# Editing a nanobody against a MazG domain

The target is the putative catalytic core domain of a MazG-type NTP pyrophosphohydrolase.

Target sequence: MDERQWETVRRLADWLAEGSTQSPEMQRVLQCLKLGEEAGEVAEAVIGALGQNPRKGFSHTWDDVADELCDVVISALVALVRIHPDPPAAFDAHLAKVARRAFPAGRPESRDQR

The binder is a nanobody of 119 residues, starting from: QVKLQESGGGLVQPGGSLRLSCASSVPISKIFYLGWYRQAPGKQRELVAGILRSGLTLYADSVKGRFTISRDDAKNTVFLQMNSLTTEDTAVYYCNAVSQRGLLLTDYWGQGTQVTVSS

The site is mostly helical. There the target offers hydrophobic residues such as Trp15, Met26, Leu30 and Leu33, the basic Lys34, and the acidic Glu37, Glu38, Glu41 and Asp71, while a loop supplies Ser20, Thr21 and Gln22.

All structures and binding outcomes here are computational estimates, and none has been measured. Numbering is sequential along each chain and follows no antibody scheme. Each trial edits the parent sequence, the best design so far, and only an improvement replaces it.

## 1. L52G, L58I and L103R

Could these edits cost the binder some grip? Yes, the predicted grip loosens greatly. In the parent sequence, Leu52 rests on target Leu33, Leu103 rests on target Ile74, and Leu58 only grazes the surface. The variant cannot be placed reliably, so its contacts offer no explanation.

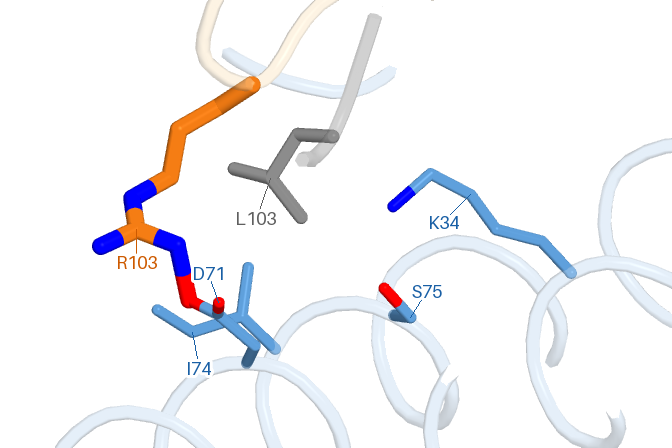
L103R beside target Asp71 and Ile74, with the old side chain gray, the new one orange and target residues blue. The close-ups each come from a single predicted structure, whose polar contacts are dashed; only those that persist from model to model count as bonds in the text.

## 2. F32W

Does F32W make the nanobody bind better? No, predicted binding stays about the same. In CDR1, tryptophan covers target Leu30, Leu33, Lys34 and Glu37 just as phenylalanine does. Elsewhere, packing is gained at target Gln22 and reduced at Met26 and Leu30.

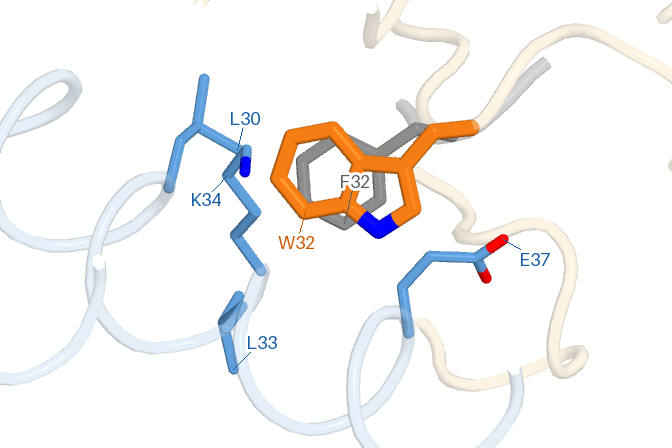
F32W with target Leu30, Leu33, Lys34 and Glu37.

## 3. Q100K

Is the Q100K version a better binder than the parent sequence? Yes, it is predicted to be better. Gln100 in CDR3 lies against target Lys34. Lysine keeps that contact, reaches target Glu37 and forms salt bridges with Glu38 and Glu41. Pairing a positive charge with these acids probably outweighs the lost backbone hydrogen bond from binder Gly102 to target Lys34. Q100K is carried forward.

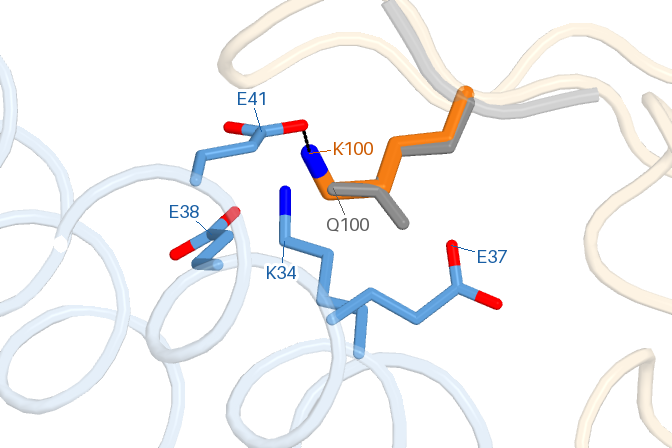
Q100K with target Lys34, Glu37, Glu38 and Glu41.

## 4. R53K, L103I and L104I

Does this variant retain, exceed or fall short of the parent sequence's binding? It is predicted to retain it. Binder Lys53 bridges to target Glu37 as arginine does. The isoleucines, which branch nearer the backbone than leucine, add packing on target Asp71 and Trp15, with no net benefit in this combination.

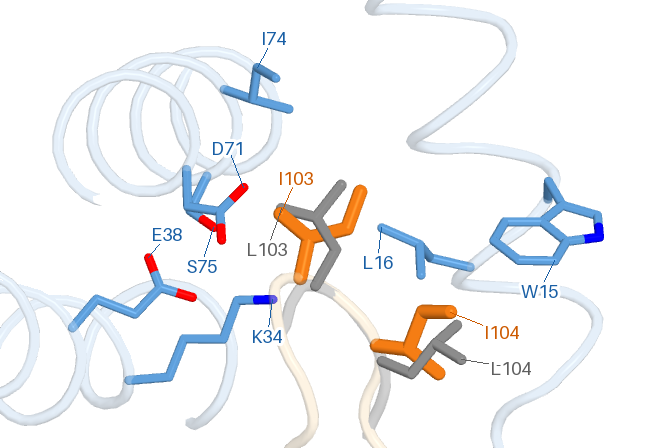
L103I and L104I with target Trp15, Asp71 and Ile74.

## 5. F32L, L52N and R53H

Is binding preserved with these edits? No, predicted binding drops sharply. Binder Leu32 loses the phenyl ring's contact with target Leu30 and Leu33, and the polar Asn52 scarcely reaches that same Leu33. Binder His53, usually uncharged, touches target Glu37 without a salt bridge. Lost packing and lost charge pairing may both contribute.

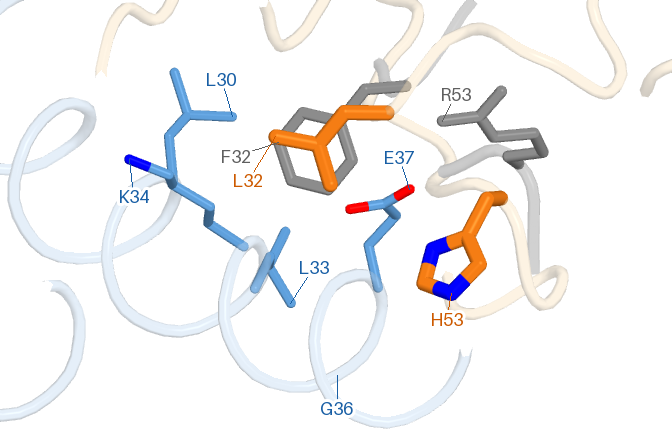
F32L and R53H with target Leu30, Leu33 and Glu37.

## 6. Y33F, L52V, K100R and L104I

Could this set loosen the binder's hold? No, the modelled hold tightens. Binder Arg100 bridges to target Glu37 and Glu41, where lysine pairs with Glu38 and Glu41. Binder Ile104 settles against target Trp15, which leucine only brushes. Binder Phe33 stays on target Met26 and Leu30 without tyrosine's hydroxyl, while the shorter Val52 draws back from target Leu33.

Arginine's broad charged group and a better hydrophobic fit are plausible reasons, though neither is isolated. All four edits are carried forward.

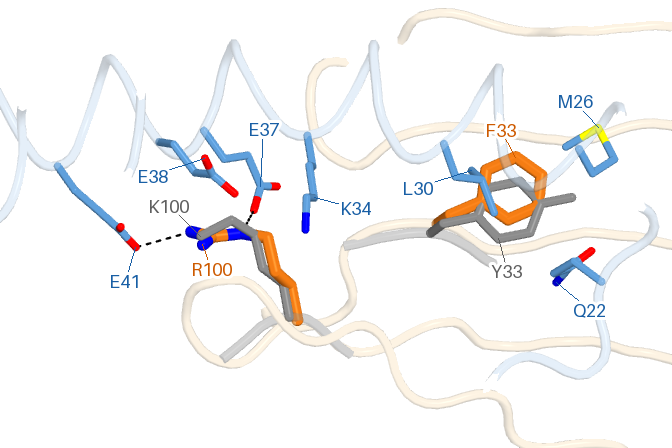
K100R and Y33F with target Met26, Leu30, Glu37 and Glu41.

## 7. F32L, R53V and D107A

Do these edits improve binding? No, it is predicted to be far worse, and no dependable bound arrangement emerges. The binder gives up its Phe32 ring, the charge that pairs with target Glu37, and the carboxylate that hydrogen-bonds to target Thr21 and Gln22. Any of these could matter.

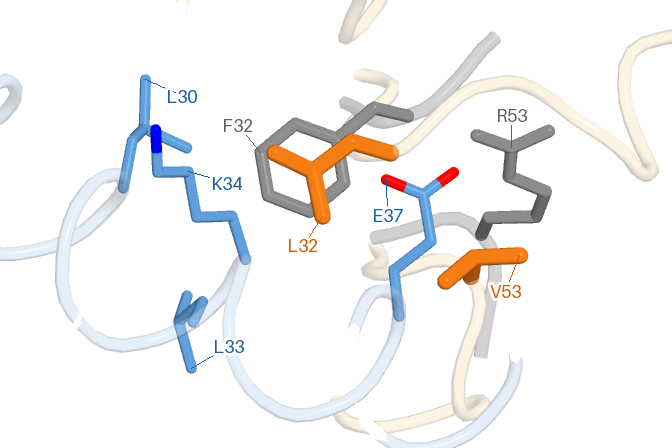
F32L and R53V with target Leu30, Leu33 and Glu37.

## 8. L103I

Is the L103I version the better binder? No, the two are on par in the prediction. Isoleucine keeps the backbone hydrogen bond to target Lys34 and the packing on Asp71, and exchanges target Ile74 for Leu12, apparently an even trade.

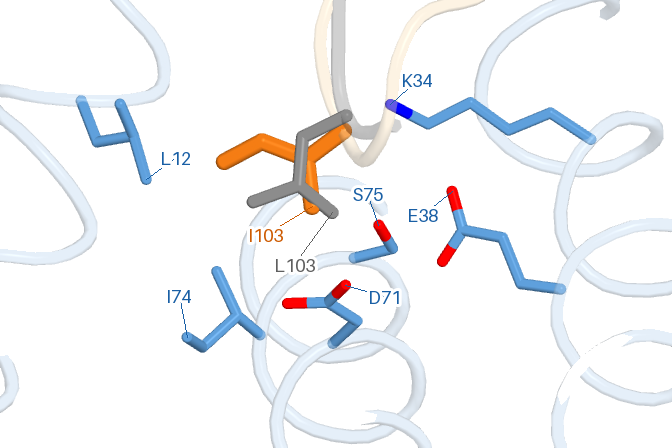
L103I with target Leu12, Lys34, Asp71 and Ile74.

## 9. S54N, G102R and L103I

Does this variant match, exceed or trail the parent sequence? Its computed binding exceeds it. Binder Gly102 only skims target Glu38, whereas Arg102 forms a salt bridge with target Asp71. That is the likeliest source of the gain, since binder position 54 makes no lasting contact and L103I alone is neutral, but G102R is never tested by itself. All three edits are carried forward.

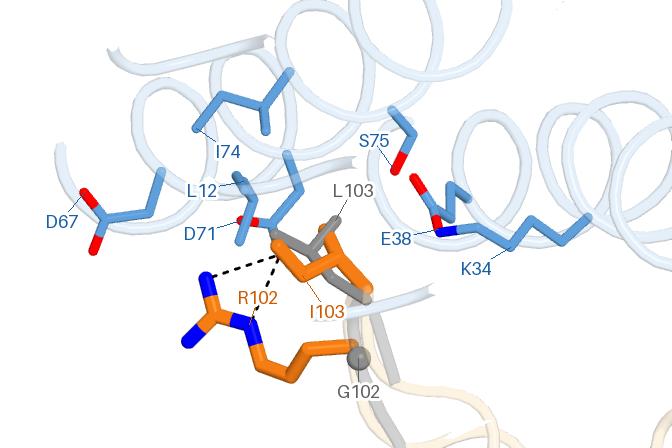
L103I and G102R with target Lys34, Glu38 and Asp71.

## 10. K30S, T57L and I104V

Does binding survive these edits? Yes, predicted binding is essentially preserved. Binder positions 30 and 57 have no consistent contact with the target before or after, and Val104, though smaller than isoleucine, still reaches target Trp15.

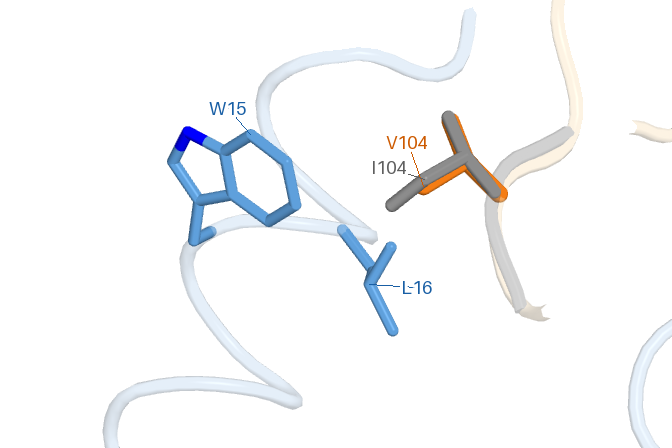
I104V with target Trp15 and Leu16.

## 11. F32L, R100K, R102T and I103V

Could these edits weaken the grip? Yes, the predicted grip is much weaker. The binder's side chains shrink at 32 and 103, and its neutral Thr102 cannot replace arginine's salt bridge to target Asp71. Without a trustworthy model of the complex, the cause remains open.

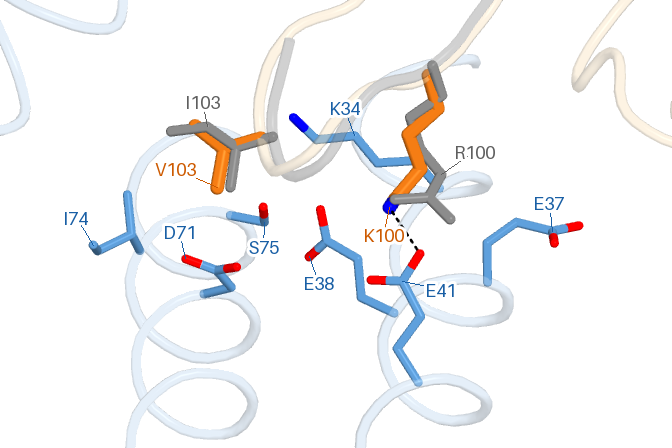
I103V and R100K with target Lys34, Glu37, Glu41 and Asp71.

## 12. F32S, V98L and L105F

Does this combination bind better? No, modelled binding is far worse. Binder Ser32 hydrogen-bonds to target Glu37 but abandons the ring's broad packing. Binder Leu98 picks up target Leu30 as Phe105 lets go of it, and binder Phe33 loses target Met26. The new contacts seem too modest to replace the lost hydrophobic cover.

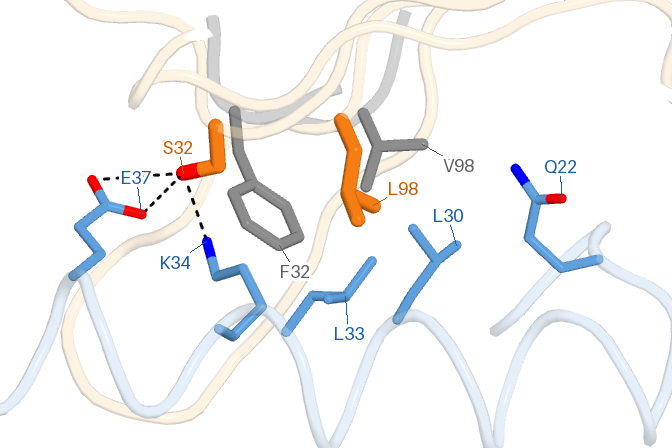
F32S and V98L with target Leu30, Leu33 and Glu37.

## 13. I103W

Is the I103W version a better binder than the parent sequence? No, it is predicted to be poorer. Tryptophan keeps isoleucine's contacts with target Lys34 and Asp71 and adds Leu12, Trp15 and Leu16. The contacts do not explain the decline, a reminder that touching more of the target is no guarantee of improvement.

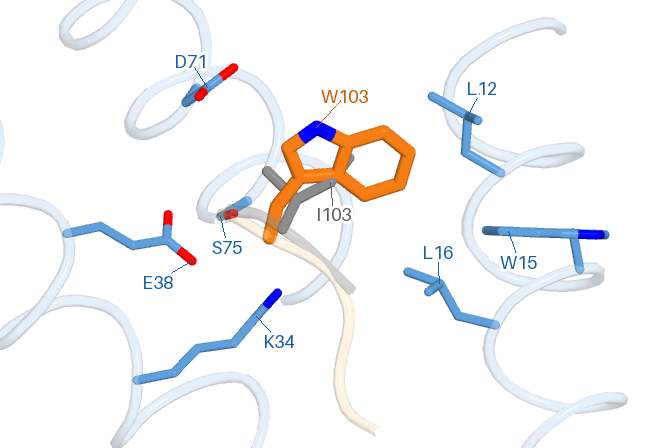
I103W with target Leu12, Trp15, Leu16 and Asp71.

## 14. F32V, N96Y and R102K

Does this variant retain, surpass or fall short of the parent sequence's binding? It is predicted to fall far short, with no convincing placement on the target. The edits shrink binder Phe32, put a bulky ring where Asn96 hydrogen-bonds to target Gln22, and alter the charged partner of target Asp71. Their effects cannot be separated.

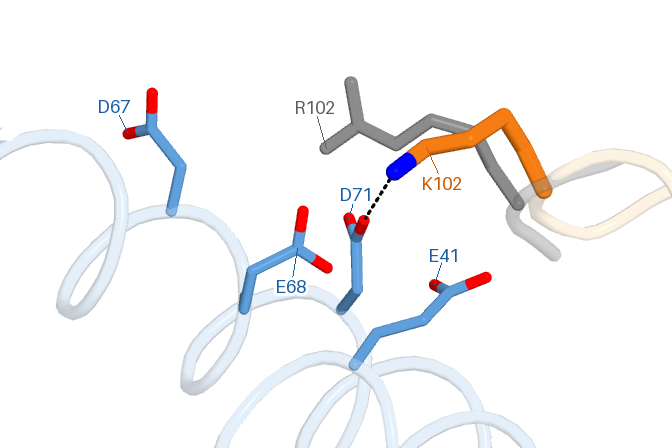
R102K with target Glu41, Asp67, Glu68 and Asp71.

## 15. F32R, L56Y and I103F

Is binding preserved in this variant? No, computed binding is greatly reduced. Binder Arg32 brings a charge to a position that faces target Leu30 and Leu33, and the edits at binder positions 56 and 103 add bulk. Either might disturb the fit, but the bound structure is too uncertain to tell.

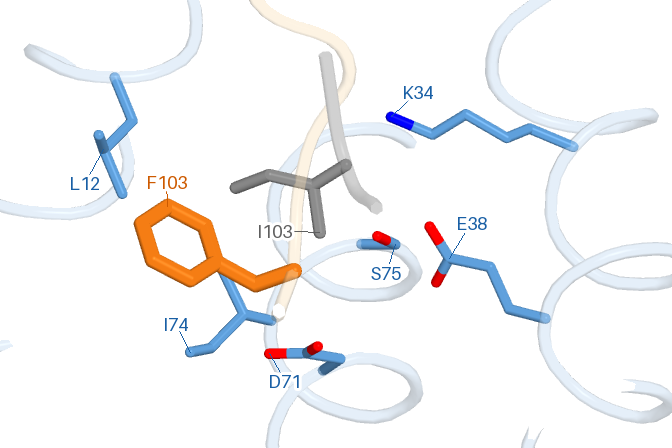
I103F with target Leu12, Lys34, Asp71 and Ile74.

## 16. F32L, R100N and D107E

Could these edits cost the binder some hold? Yes, the predicted hold slackens considerably. Binder Leu32 packs only against target Lys34, and Asn100 offers the target's glutamates hydrogen bonds in place of salt bridges. Binder Glu107 still bonds to target Thr21 but swaps the bond to Gln22 for one to Ser20. These polar contacts apparently cannot make up for the missing ring and charge.

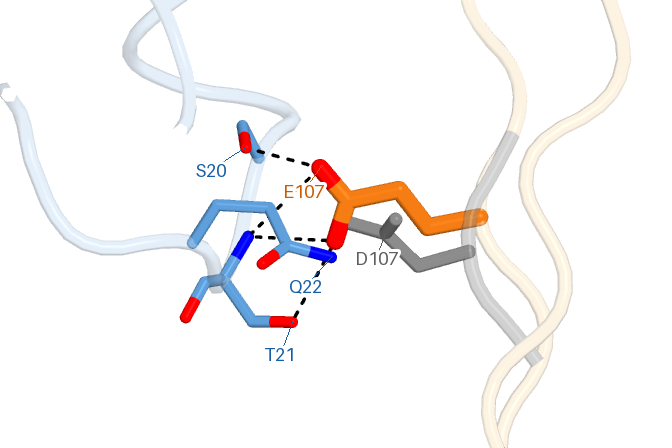
D107E with target Ser20, Thr21 and Gln22.

## 17. R100L, R102V and L105F

Do these edits strengthen binding? No, predicted binding falls steeply. Hydrophobic residues at binder positions 100 and 102 erase their salt bridges to target Glu37, Glu41 and Asp71. Binder Phe105 keeps target Leu30 and Lys34 and adds Gln31, while binder Ile103 slips off target Asp71. The lost charges are the most plausible cause.

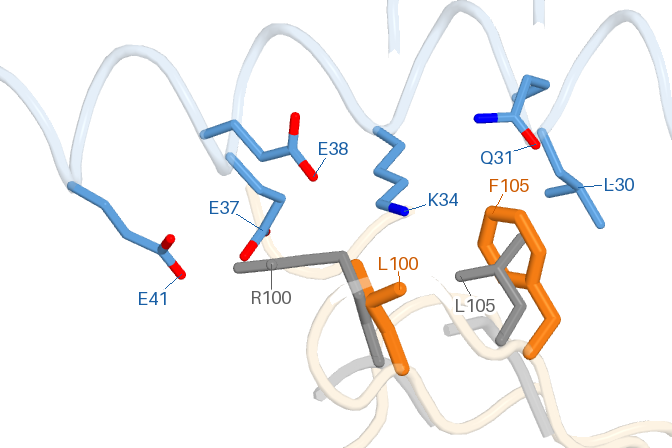
R100L and L105F with target Leu30, Gln31, Glu37 and Glu41.

## 18. L58I

Does the L58I version outdo the parent sequence? No, their expected binding is on par. Both side chains just brush target Met26 and Val29, and isoleucine also grazes Leu33. Such light contact probably leaves little to gain or lose.

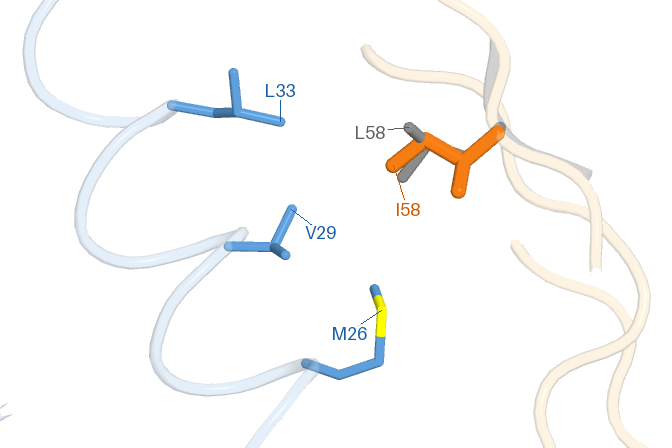
L58I with target Met26, Val29 and Leu33.

## 19. R53Y, R100K, I103Y and L105V

Does this variant equal, exceed or trail the parent sequence? Its predicted binding trails by a wide margin. Binder positions 53 and 100 lose their salt bridges, Tyr103 loses the backbone hydrogen bond to target Lys34, and Val105 leaves target Leu30 and Lys34. Binder Arg102 gains bridges to target Glu41 and Glu68 without rescuing the design. Since binder Lys100 does form salt bridges in trial 3, the combination may have shifted CDR3.

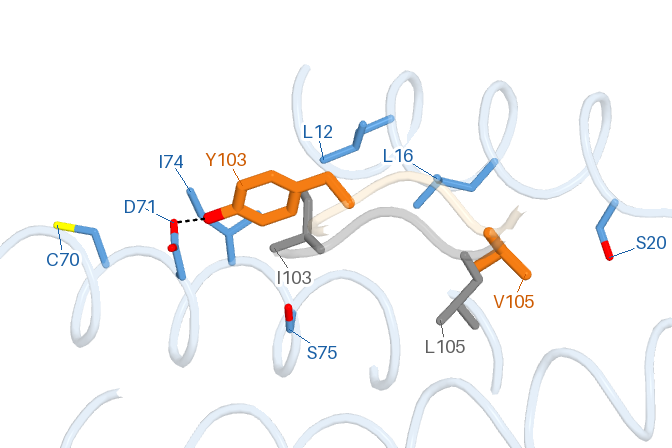
I103Y and L105V with target Leu16, Ser20, Asp71 and Ile74.

## What this target wants

The best design comes from trial 9 and is predicted to bind far better than the start. It carries Y33F, L52V, S54N, Q100R, G102R, L103I and L104I.

Final sequence: QVKLQESGGGLVQPGGSLRLSCASSVPISKIFFLGWYRQAPGKQRELVAGIVRNGLTLYADSVKGRFTISRDDAKNTVFLQMNSLTTEDTAVYYCNAVSRRRIILTDYWGQGTQVTVSS

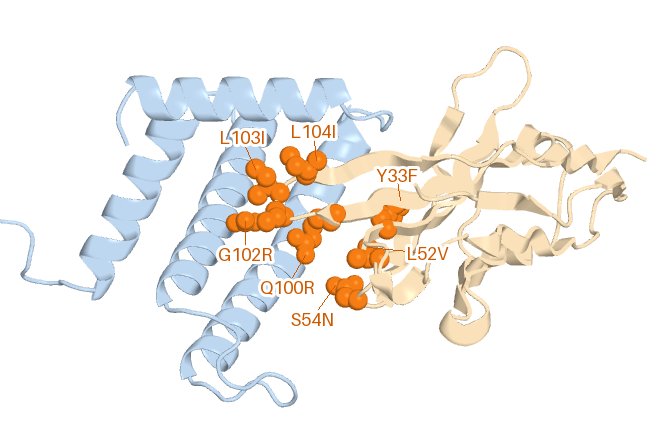
The final complex, with the target pale blue, the binder pale orange and side chains that differ from the start as orange spheres.

The predictions favor long, positive side chains facing the target's acids: binder Arg53 at Glu37, Arg100 at Glu37 and Glu41, and Arg102 at Asp71. Position 100 has the clearest evidence, because Q100K helps on its own.

They also favor an aromatic ring at binder position 32, over target Leu30, Leu33, Lys34 and Glu37. Every nonaromatic replacement fares far worse, although always alongside other edits. Binder Phe33 and Leu105 extend this packing, and a branched hydrophobic residue at 104 meets target Trp15. Leucine or isoleucine suits binder position 103. At the target's Thr21 and Gln22, the best design keeps hydrogen bonds from binder Tyr37, Asn96, Asp107 and Trp109.

The predictions argue against losing the ring at 32, neutralizing the binder's arginines or placing a large aromatic at 103, though only I103W shows its cost in isolation.